# A nanobody against General stress protein 26

The target is General stress protein 26 from Nocardia tenerifensis.

Target sequence: MTGVTELGDIAPSFVDLAHSIVWCTVSTTDAAGRPRSRILHPIWQWDGQELTGWILTGKTPPKVAQLAHSPYVAANYWAPTHDTCLAECTAEWVDDLATKTEQWERFRDTPPPLGYDPGGIGIPEWTGPESPSVSLLRLRPWRLRVLPGKDFLEGRPATSWRAT

Starting nanobody, numbered sequentially along the chain: QVQLVESGGGLVQAGGSLRLSCAASGRKFSRYTMAWFRQAPGKEREFVAAVYSSGITNYADSVKGRFTISRDNAKNTVFLQMNSLKPEDTAVYYCAAMLFGTNIRFSDKWNYWGQGTQVTVSS

Predicted structure:
């Protein structure tokens, strides 16, 4: 494992791999300390200082309860090429309409397969970012790991970063 | 989805200054990371400067301290102020845009490009 001290030394590579893989397993923890997981579709943004992950999703009762119990989640990506990357994050529901609108439009305006039209996926209630059933999670990483499949196959170590 | 048009190029003497503008047409300019690249004859397109959606900037070492990138989100415009110009700065300058701020220094990571504007610096 090759640790880097600056987020900017790893965040661009993380975004490239995560966006090429698209779908990840997101792990949460229930009140009994058991891991829970599901497949979700984050879009990540590196702004030169902060790395943020965004997920449009519904607030189902289990998801709400688990995130209220522990805000810590892991987003783990794997591809058949053996490309992997991992973001260990805090997750936060974002309720303000301006941010929800920005991210709704970012998902819609991003080309497939990374982007999709949230209003066009067959959920009748999802008519726009103002719809009450549309919720937004913000992921803020405290640890990152990146391992291109080429490096894995050649026995080279992953790159990692953690917040201090 | 966004169209980019550069302007402000021209002929200038060494030591002089130019200000390039890039007008973006399309909605949501404020969401894009914007950059300038340049290409001299016989060379590959190279990174000059970028400004993230956050306003944070990044510069190639060869232009640091001489060039300033800025953006005006109300006017959908990005600028490159070029001071202390050298003959080595002679190139076609391209405006570029991307959504996610990934590997900004690699030209193949950018989604949208302008047509370019010529800058010629004579000694």
């Amino acid at each position: 494992m090759t640790g880097v001290t600056e987020l900017g030394d790893i965040a661009p590579s993380f975004v490239d791999l995560a966006h090429s893989i698209v779908w990840c397993t997101v792990s949460t923890t229930d009140a009994a300390g058991r891991p829970r997981s599901r497949i979700l579709h984050p879009i990540w943004q590196w702004d030169g200082q902060e790395l943020t992950g965004w997920i449009l999703t519904g607030k189902t009762p289990p998801k709400v309860a688990q995130l209220a119990h522990s805000p810590y989640v892991a987003a783990n990506y794997w591809a058949p090429t053996h490309d992997t990357c991992l973001a260990e994050c805090t997750a936060e529901w974002v309720d303000d309409l301006a941010t929800k609108t920005e991210q709704w439009e970012r998902f819609r305006d991003t080309p497939p397969p990374l982007g999709y039209d949230p209003g066009g996926i067959g959920i009748p209630e999802w008519t726009g970012p103002e719809s009450p059933s549309v919720s937004l999670l913000r992921l803020r990483p405290w640890r990152l790991r990146v391992l291109p499949g080429k490096d894995f196959l050649e026995g080279r170590p992953a790159t990692s970063w953690r917040a201090t | 989805q966004v169209q980019l048009v550069e302007s402000g190029g021209g002929l200038v003497q060494a030591g002089g200054s130019l200000r390039l503008s890039c007008a973006a047409s399309g909605r949501k300019f404020s969401r894009y990371t914007m950059a300038w690249f340049r290409q001299a004859p016989g060379k590959e397109r190279e990174f000059v400067a970028a400004v993230y959606s956050s306003g944070i900037t990044n510069y190639a070492d060869s232009v640091k301290g001489r060039f300033t990138i800025s953006r005006d989100n109300a006017k959908n415009t990005v600028f490159l102020q070029m001071n202390s110009l050298k003959p080595e700065d002679t190139a076609v300058y391209y405006c570029a845009a991307m959504l996610f701020g990934t590997n900004i220094r690699f030209s193949d990571k950018w989604n949208y490009w302008g047509q370019g504007t010529q800058v010629t610096v004579s000694s």

All structures and outcomes here are computed predictions, and none comes from an experiment.

## CDR2 and the target's 45–49 segment

Q: In step 1, is S54→Y in the binder's CDR2 likely to strengthen binding?

A: No, it is predicted to weaken it greatly. In the starting design, S54 rests against the target's D47 and hydrogen-bonds to its backbone. With tyrosine there, the binder has no reliable modelled position, so its new contacts are unknown. Serine holds its hydroxyl close to the main chain, and a long aromatic side chain probably cannot make the same bond in the same space. The swap is dropped.

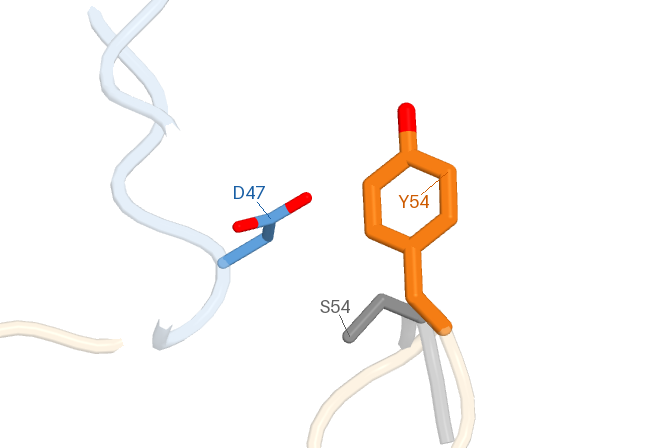
S54→Y is overlaid on the earlier pose near the target's D47, with the old side chain in gray, the new one in orange and the target in blue. The close-ups each come from a single predicted structure, whose polar contacts are dashed; the discussion ignores those that don't recur across predictions.

Q: After Y52→Q + I56→V in CDR2, step 2, does the binder bind the target more or less avidly?

A: Far less avidly, the prediction suggests. The binder's Y52 lies across the target's W46, D47 and G48, while I56 covers the target's G48 and Q49. The variant cannot be placed with confidence. Both swaps remove nonpolar surface, and glutamine lacks the flat ring that can lie along an exposed backbone, but this step cannot divide the blame. The starting design remains the best design so far.

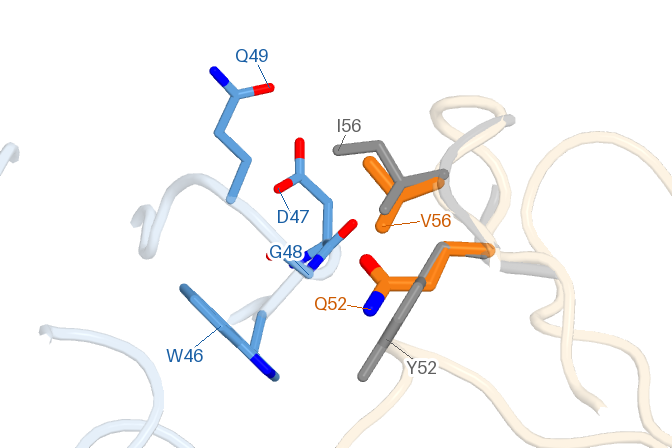
Y52→Q + I56→V is laid onto the earlier pose beside the target's W46, D47, G48 and Q49.

Q: In step 3, would S53→R in CDR2 + G101→I in CDR3 tighten or loosen the grip on the target?

A: Loosen it sharply, by prediction. The binder's S53 only grazes the target's Q45, and G101 only grazes the target's W46. No trustworthy arrangement emerges for the variant. Light contact need not mean spare room: either large side chain could crowd the interface, and replacing glycine also restricts how a loop can bend. Neither swap is kept.

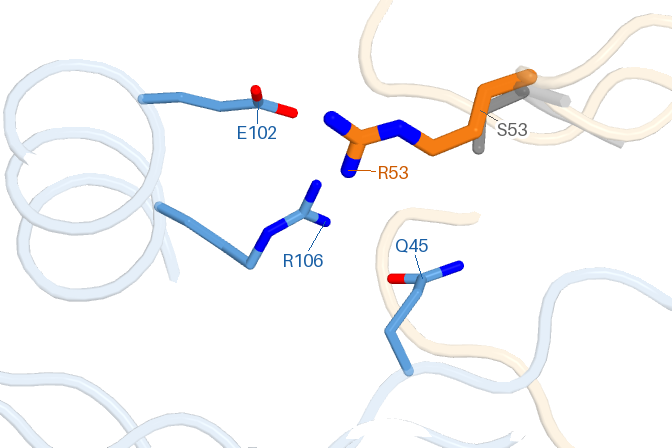
S53→R is shown on the earlier pose with the target's Q45, E102 and R106.

## CDR3 and the target's 12–19 helix

Q: Is step 4, F100→I in CDR3, likely to strengthen binding?

A: No, the modelled binding is weaker. The binder's F100 nestles among the target's H19, I43, R106, T110 and L114, and its backbone hydrogen-bonds to that of the target's W46. Isoleucine keeps the backbone bond but packs only against H19. The likely cost is that it gives up the ring's reach and offers no new interaction in exchange. The swap is discarded.

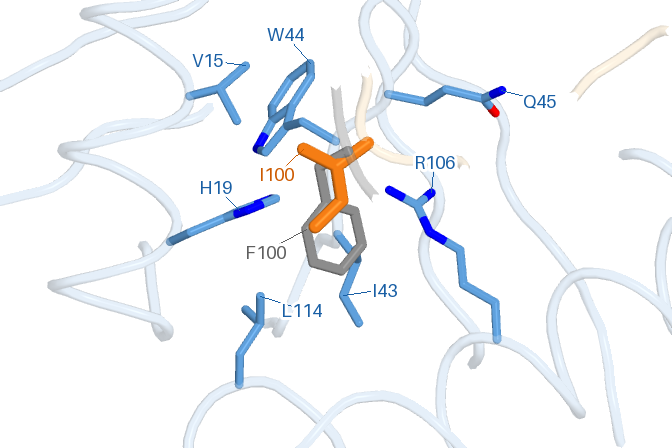
F100→I is shown among target residues including H19, I43, R106 and L114.

Q: After T102→S in CDR3, step 5, does the binder bind the target more or less avidly?

A: More avidly, according to the prediction. The binder's T102 leans on the target's V15 and hydrogen-bonds to D16, whereas serine merely brushes the target's P12 and D16. A hydrogen bond from the binder's L99 backbone to the target's R106 also disappears. These thinner contacts do not explain the gain. T102→S is carried forward in the best design so far.

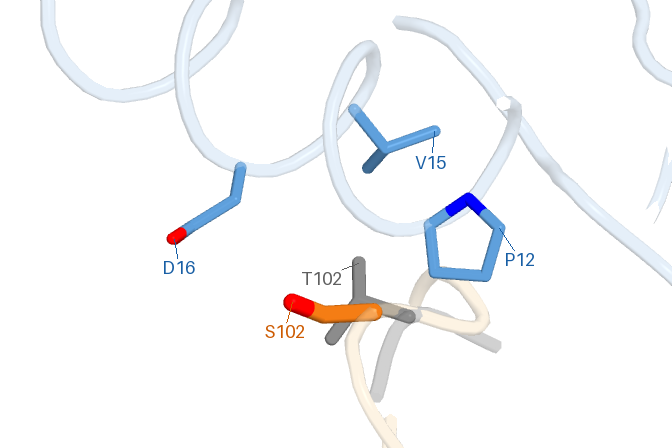
T102→S is shown beside the target's P12, V15 and D16.

Q: In step 6, would N103→L + F106→R, both in CDR3, tighten or loosen the grip?

A: Tighten it, as modelled. In the best design so far, N103 only skims the target's P12, S13 and D16, and leucine settles against these same residues. The binder's position 106 makes no lasting target contact as either phenylalanine or arginine. Better nonpolar packing on the helix is a plausible explanation, although neither swap is tested alone. Both are kept.

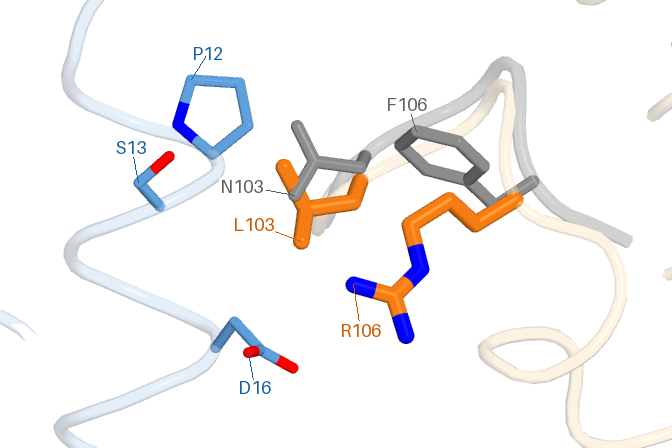
N103→L + F106→R is shown with the target's P12, S13 and D16.

Q: Is step 7, G101→M + S102→L in CDR3, likely to strengthen binding?

A: No, binding is expected to be much weaker. The binder's G101 lightly touches the target's P12 and W46, and S102 lightly touches the target's P12, V15 and D16. The variant finds no dependable position. This part of the loop runs between a target helix and strand, where bulky side chains may not fit, though either swap could be responsible. G101 and S102 stay.

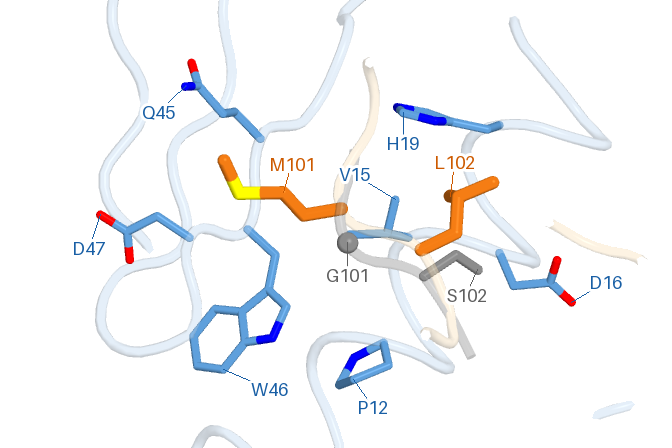
G101→M + S102→L is shown among target residues including P12, V15, D16 and W46.

## CDR2 and the target's 47–49 loop

Q: After S53→T + I56→V in CDR2, step 8, does the binder bind more or less avidly?

A: More avidly, it seems from the computed result. The swapped residues keep their partners: T53 grazes the target's Q45 and D47, and V56 sits on the target's G48 and Q49. The difference appears at the binder's S54, which gains a backbone-to-backbone hydrogen bond with D47 and packing against Q49. Together, these small changes of shape may let CDR2 seat more closely. Both join the best design so far.

Since V56 is acceptable here, Y52→Q becomes the likelier cause of the loss in step 2.

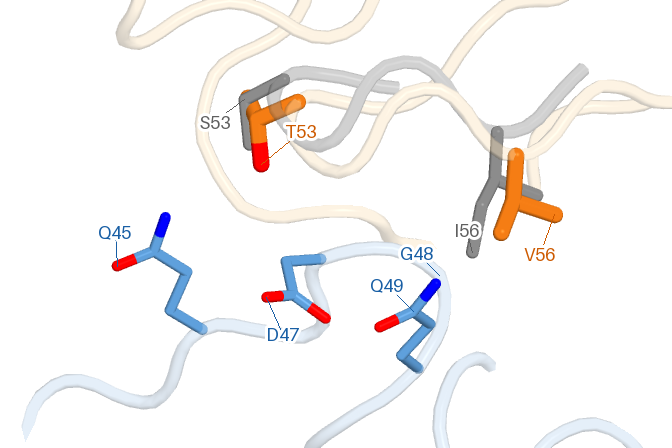
S53→T + I56→V is shown beside the target's Q45, D47, G48 and Q49.

Q: In step 9, would Y52→L + S54→G in CDR2 tighten or loosen the grip?

A: Loosen it greatly, the prediction says. The binder's Y52 covers the target's W46, D47 and G48, while S54 hydrogen-bonds to the D47 backbone and presses against D47 and Q49. The variant's placement is too uncertain to give new contacts. Leucine lacks the flat ring, and glycine loses the hydroxyl while adding flexibility, so either could unseat the loop. Both swaps are dropped.

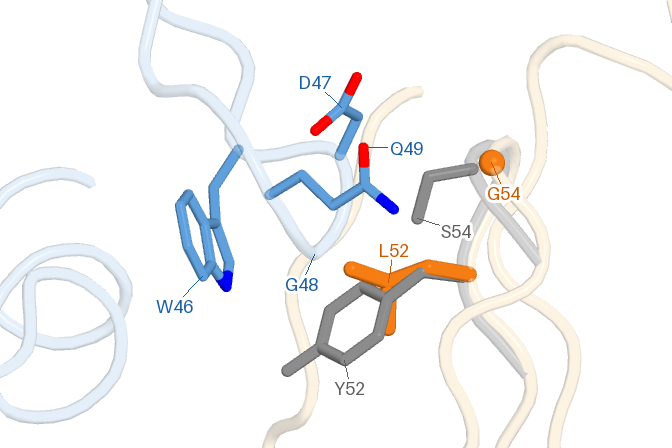
Y52→L + S54→G is overlaid on the earlier pose with the target's W46, D47, G48 and Q49.

## The rim and center of the interface

Q: Is step 10, N111→H in CDR3, likely to strengthen binding?

A: No, it is predicted to be about neutral. Neither asparagine nor histidine holds a steady contact with the target here. Elsewhere, the binder's Y52 gains a hydrogen bond to the target's W46, while the binder's K28 loses its salt bridge with the target's E105. These shifts may offset each other. The swap is not adopted.

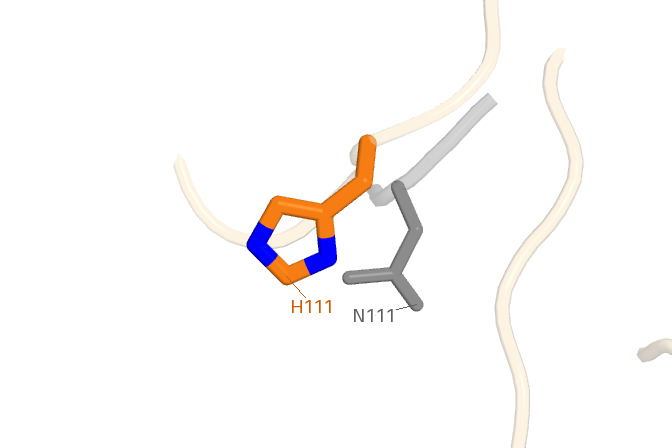
N111→H is shown with no target residue near enough to draw.

Q: After V56→Y in CDR2 + F100→Y in CDR3, step 11, does the binder bind more or less avidly?

A: Much less avidly, as computed. The binder's V56 rests on the target's G48 and Q49, and the F100 ring is surrounded by the target's H19, I43, R106, T110 and L114. No convincing complex emerges with the tyrosines. Position 56 may lack room for a ring, or the added hydroxyl at 100 may collide with its neighbors; the pair cannot tell us which. The best design so far is unchanged.

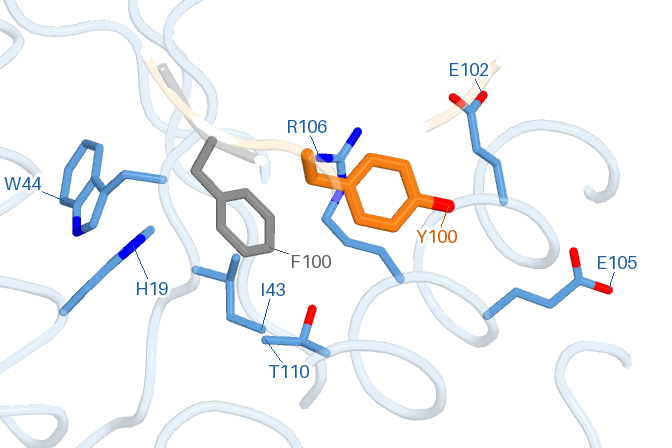
F100→Y is shown among target residues including H19, I43, R106 and T110.

Q: In step 12, would F100→D in CDR3 tighten or loosen the grip?

A: Tighten it, by prediction. Aspartate gives up the ring's packing against the target's I43, R106, T110 and L114. It keeps the backbone bond with the target's W46, lies against V15 and H19, and adds a hydrogen bond to H19. The binder's S102 now settles onto the target's V15 and D16, and the binder's R31 onto the target's E102.

Isoleucine in step 4 also loses the ring, but its side chain cannot accept a hydrogen bond from histidine. The comparison suggests that a short polar partner for H19 can outweigh broad hydrophobic contact. D100 is carried forward.

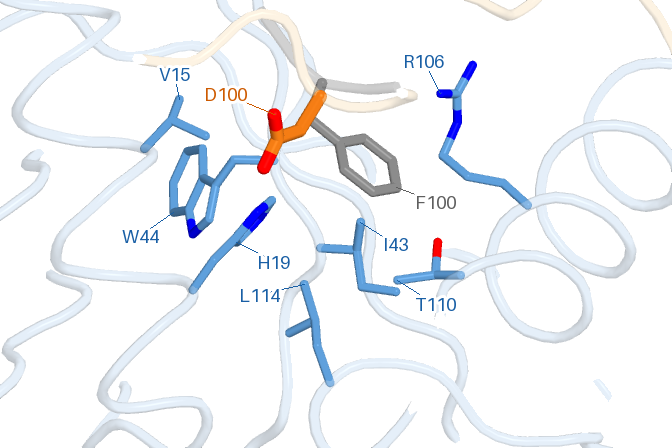
F100→D is shown among target residues including V15, H19, I43 and R106.

Q: Is step 13, S102→D in CDR3, likely to strengthen binding?

A: No, it is predicted to weaken it severely. The binder's S102 now sits directly against the target's V15 and D16, and the aspartate variant has no credible placement. A carboxylate here would lie near both the target's D16 and the binder's own D100, so charge repulsion is a reasonable inference. The side chain that suits a histidine neighbor seems ill suited to an acidic one. S102 stays.

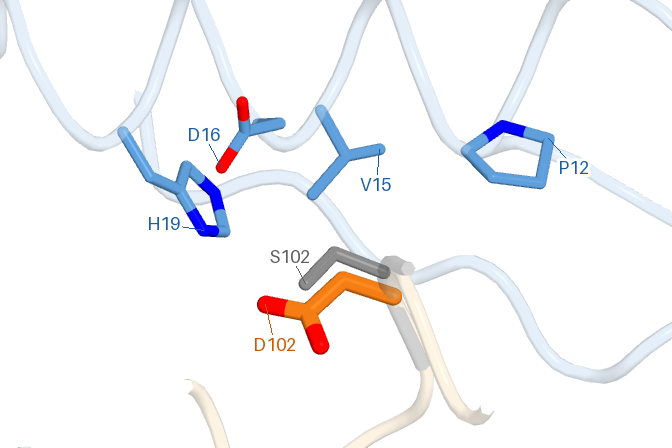
S102→D is shown with the target's P12, V15, D16 and H19.

Q: After N111→H in step 14, now on the design carrying D100, does the binder bind more or less avidly?

A: Apparently neither; predicted binding looks about unchanged. The binder's N111 just reaches the target's P111, and histidine makes fuller contact with that proline. The binder's L99 also regains its backbone hydrogen bond to the target's R106. The added contacts bring no clear benefit, which suggests, as in step 10, that this rim position matters little. N111 is retained.

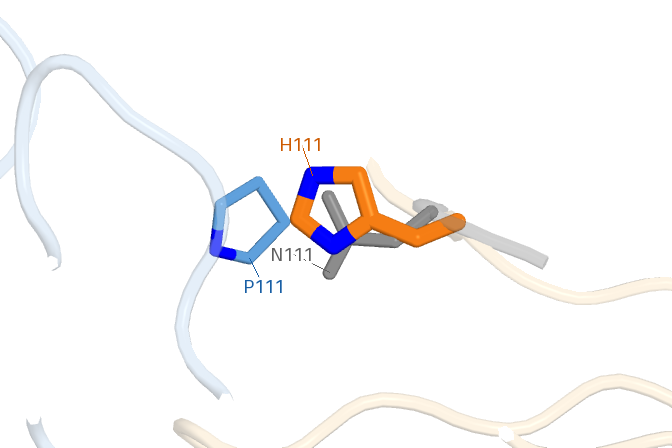
N111→H is shown beside the target's P111.

Q: In step 15, would V56→T in CDR2 tighten or loosen the grip?

A: Neither, likely, as the computed outcome is about the same. Valine lies against the target's G48 and Q49. Threonine has nearly the same shape, keeps the G48 contact and hydrogen-bonds to Q49 instead of packing against it. The trade appears even, perhaps because the hydroxyl must give up water to form that bond. V56 stays.

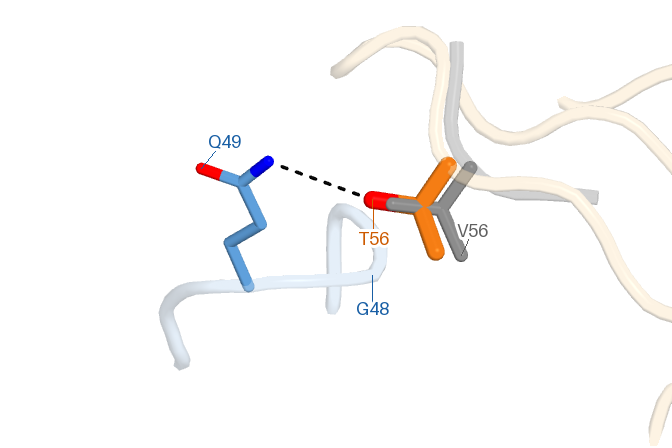
V56→T is shown with the target's G48 and Q49.

## The whole interface

The best design overall comes from step 12 and carries S53→T + I56→V + F100→D + T102→S + N103→L + F106→R. It is predicted to bind far better than the starting nanobody, and its interface is modelled with confidence.

Final sequence: QVQLVESGGGLVQAGGSLRLSCAASGRKFSRYTMAWFRQAPGKEREFVAAVYTSGVTNYADSVKGRFTISRDNAKNTVFLQMNSLKPEDTAVYYCAAMLDGSLIRRSDKWNYWGQGTQVTVSS

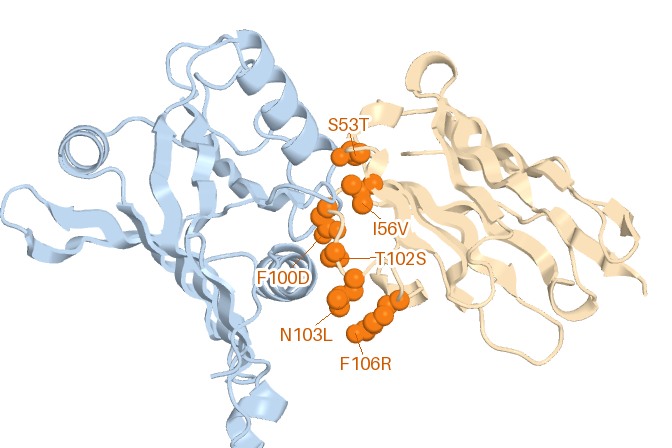
The final complex shows the target in pale blue and the binder in pale orange, with side chains that differ from the start as orange spheres.

Along the target's W46–Q49 stretch, the predictions favor a binder with an aromatic Y52, a small hydrogen-bonding S54, and compact residues nearby: threonine at 53 and valine or threonine at 56. Against the target's helix, they favor aspartate at binder position 100 to pair with H19 while its backbone bonds to W46, followed by G101, a small neutral S102 and a nonpolar L103. The support for T53 and L103 comes only from paired swaps.

Around this core, the modelled binder meets acidic residues with basic ones, though no step tests them. Its R31 forms salt bridges with the target's E102, E105 and D109, its R27 with the target's D109, and its K109 with the target's D16.

The predictions disfavor tyrosine at binder position 54, isoleucine at 100 and a negative charge at 102. With less certainty about the individual swaps, they also disfavor removing the Y52 ring or placing bulky side chains at 53, 56, 101 and 102.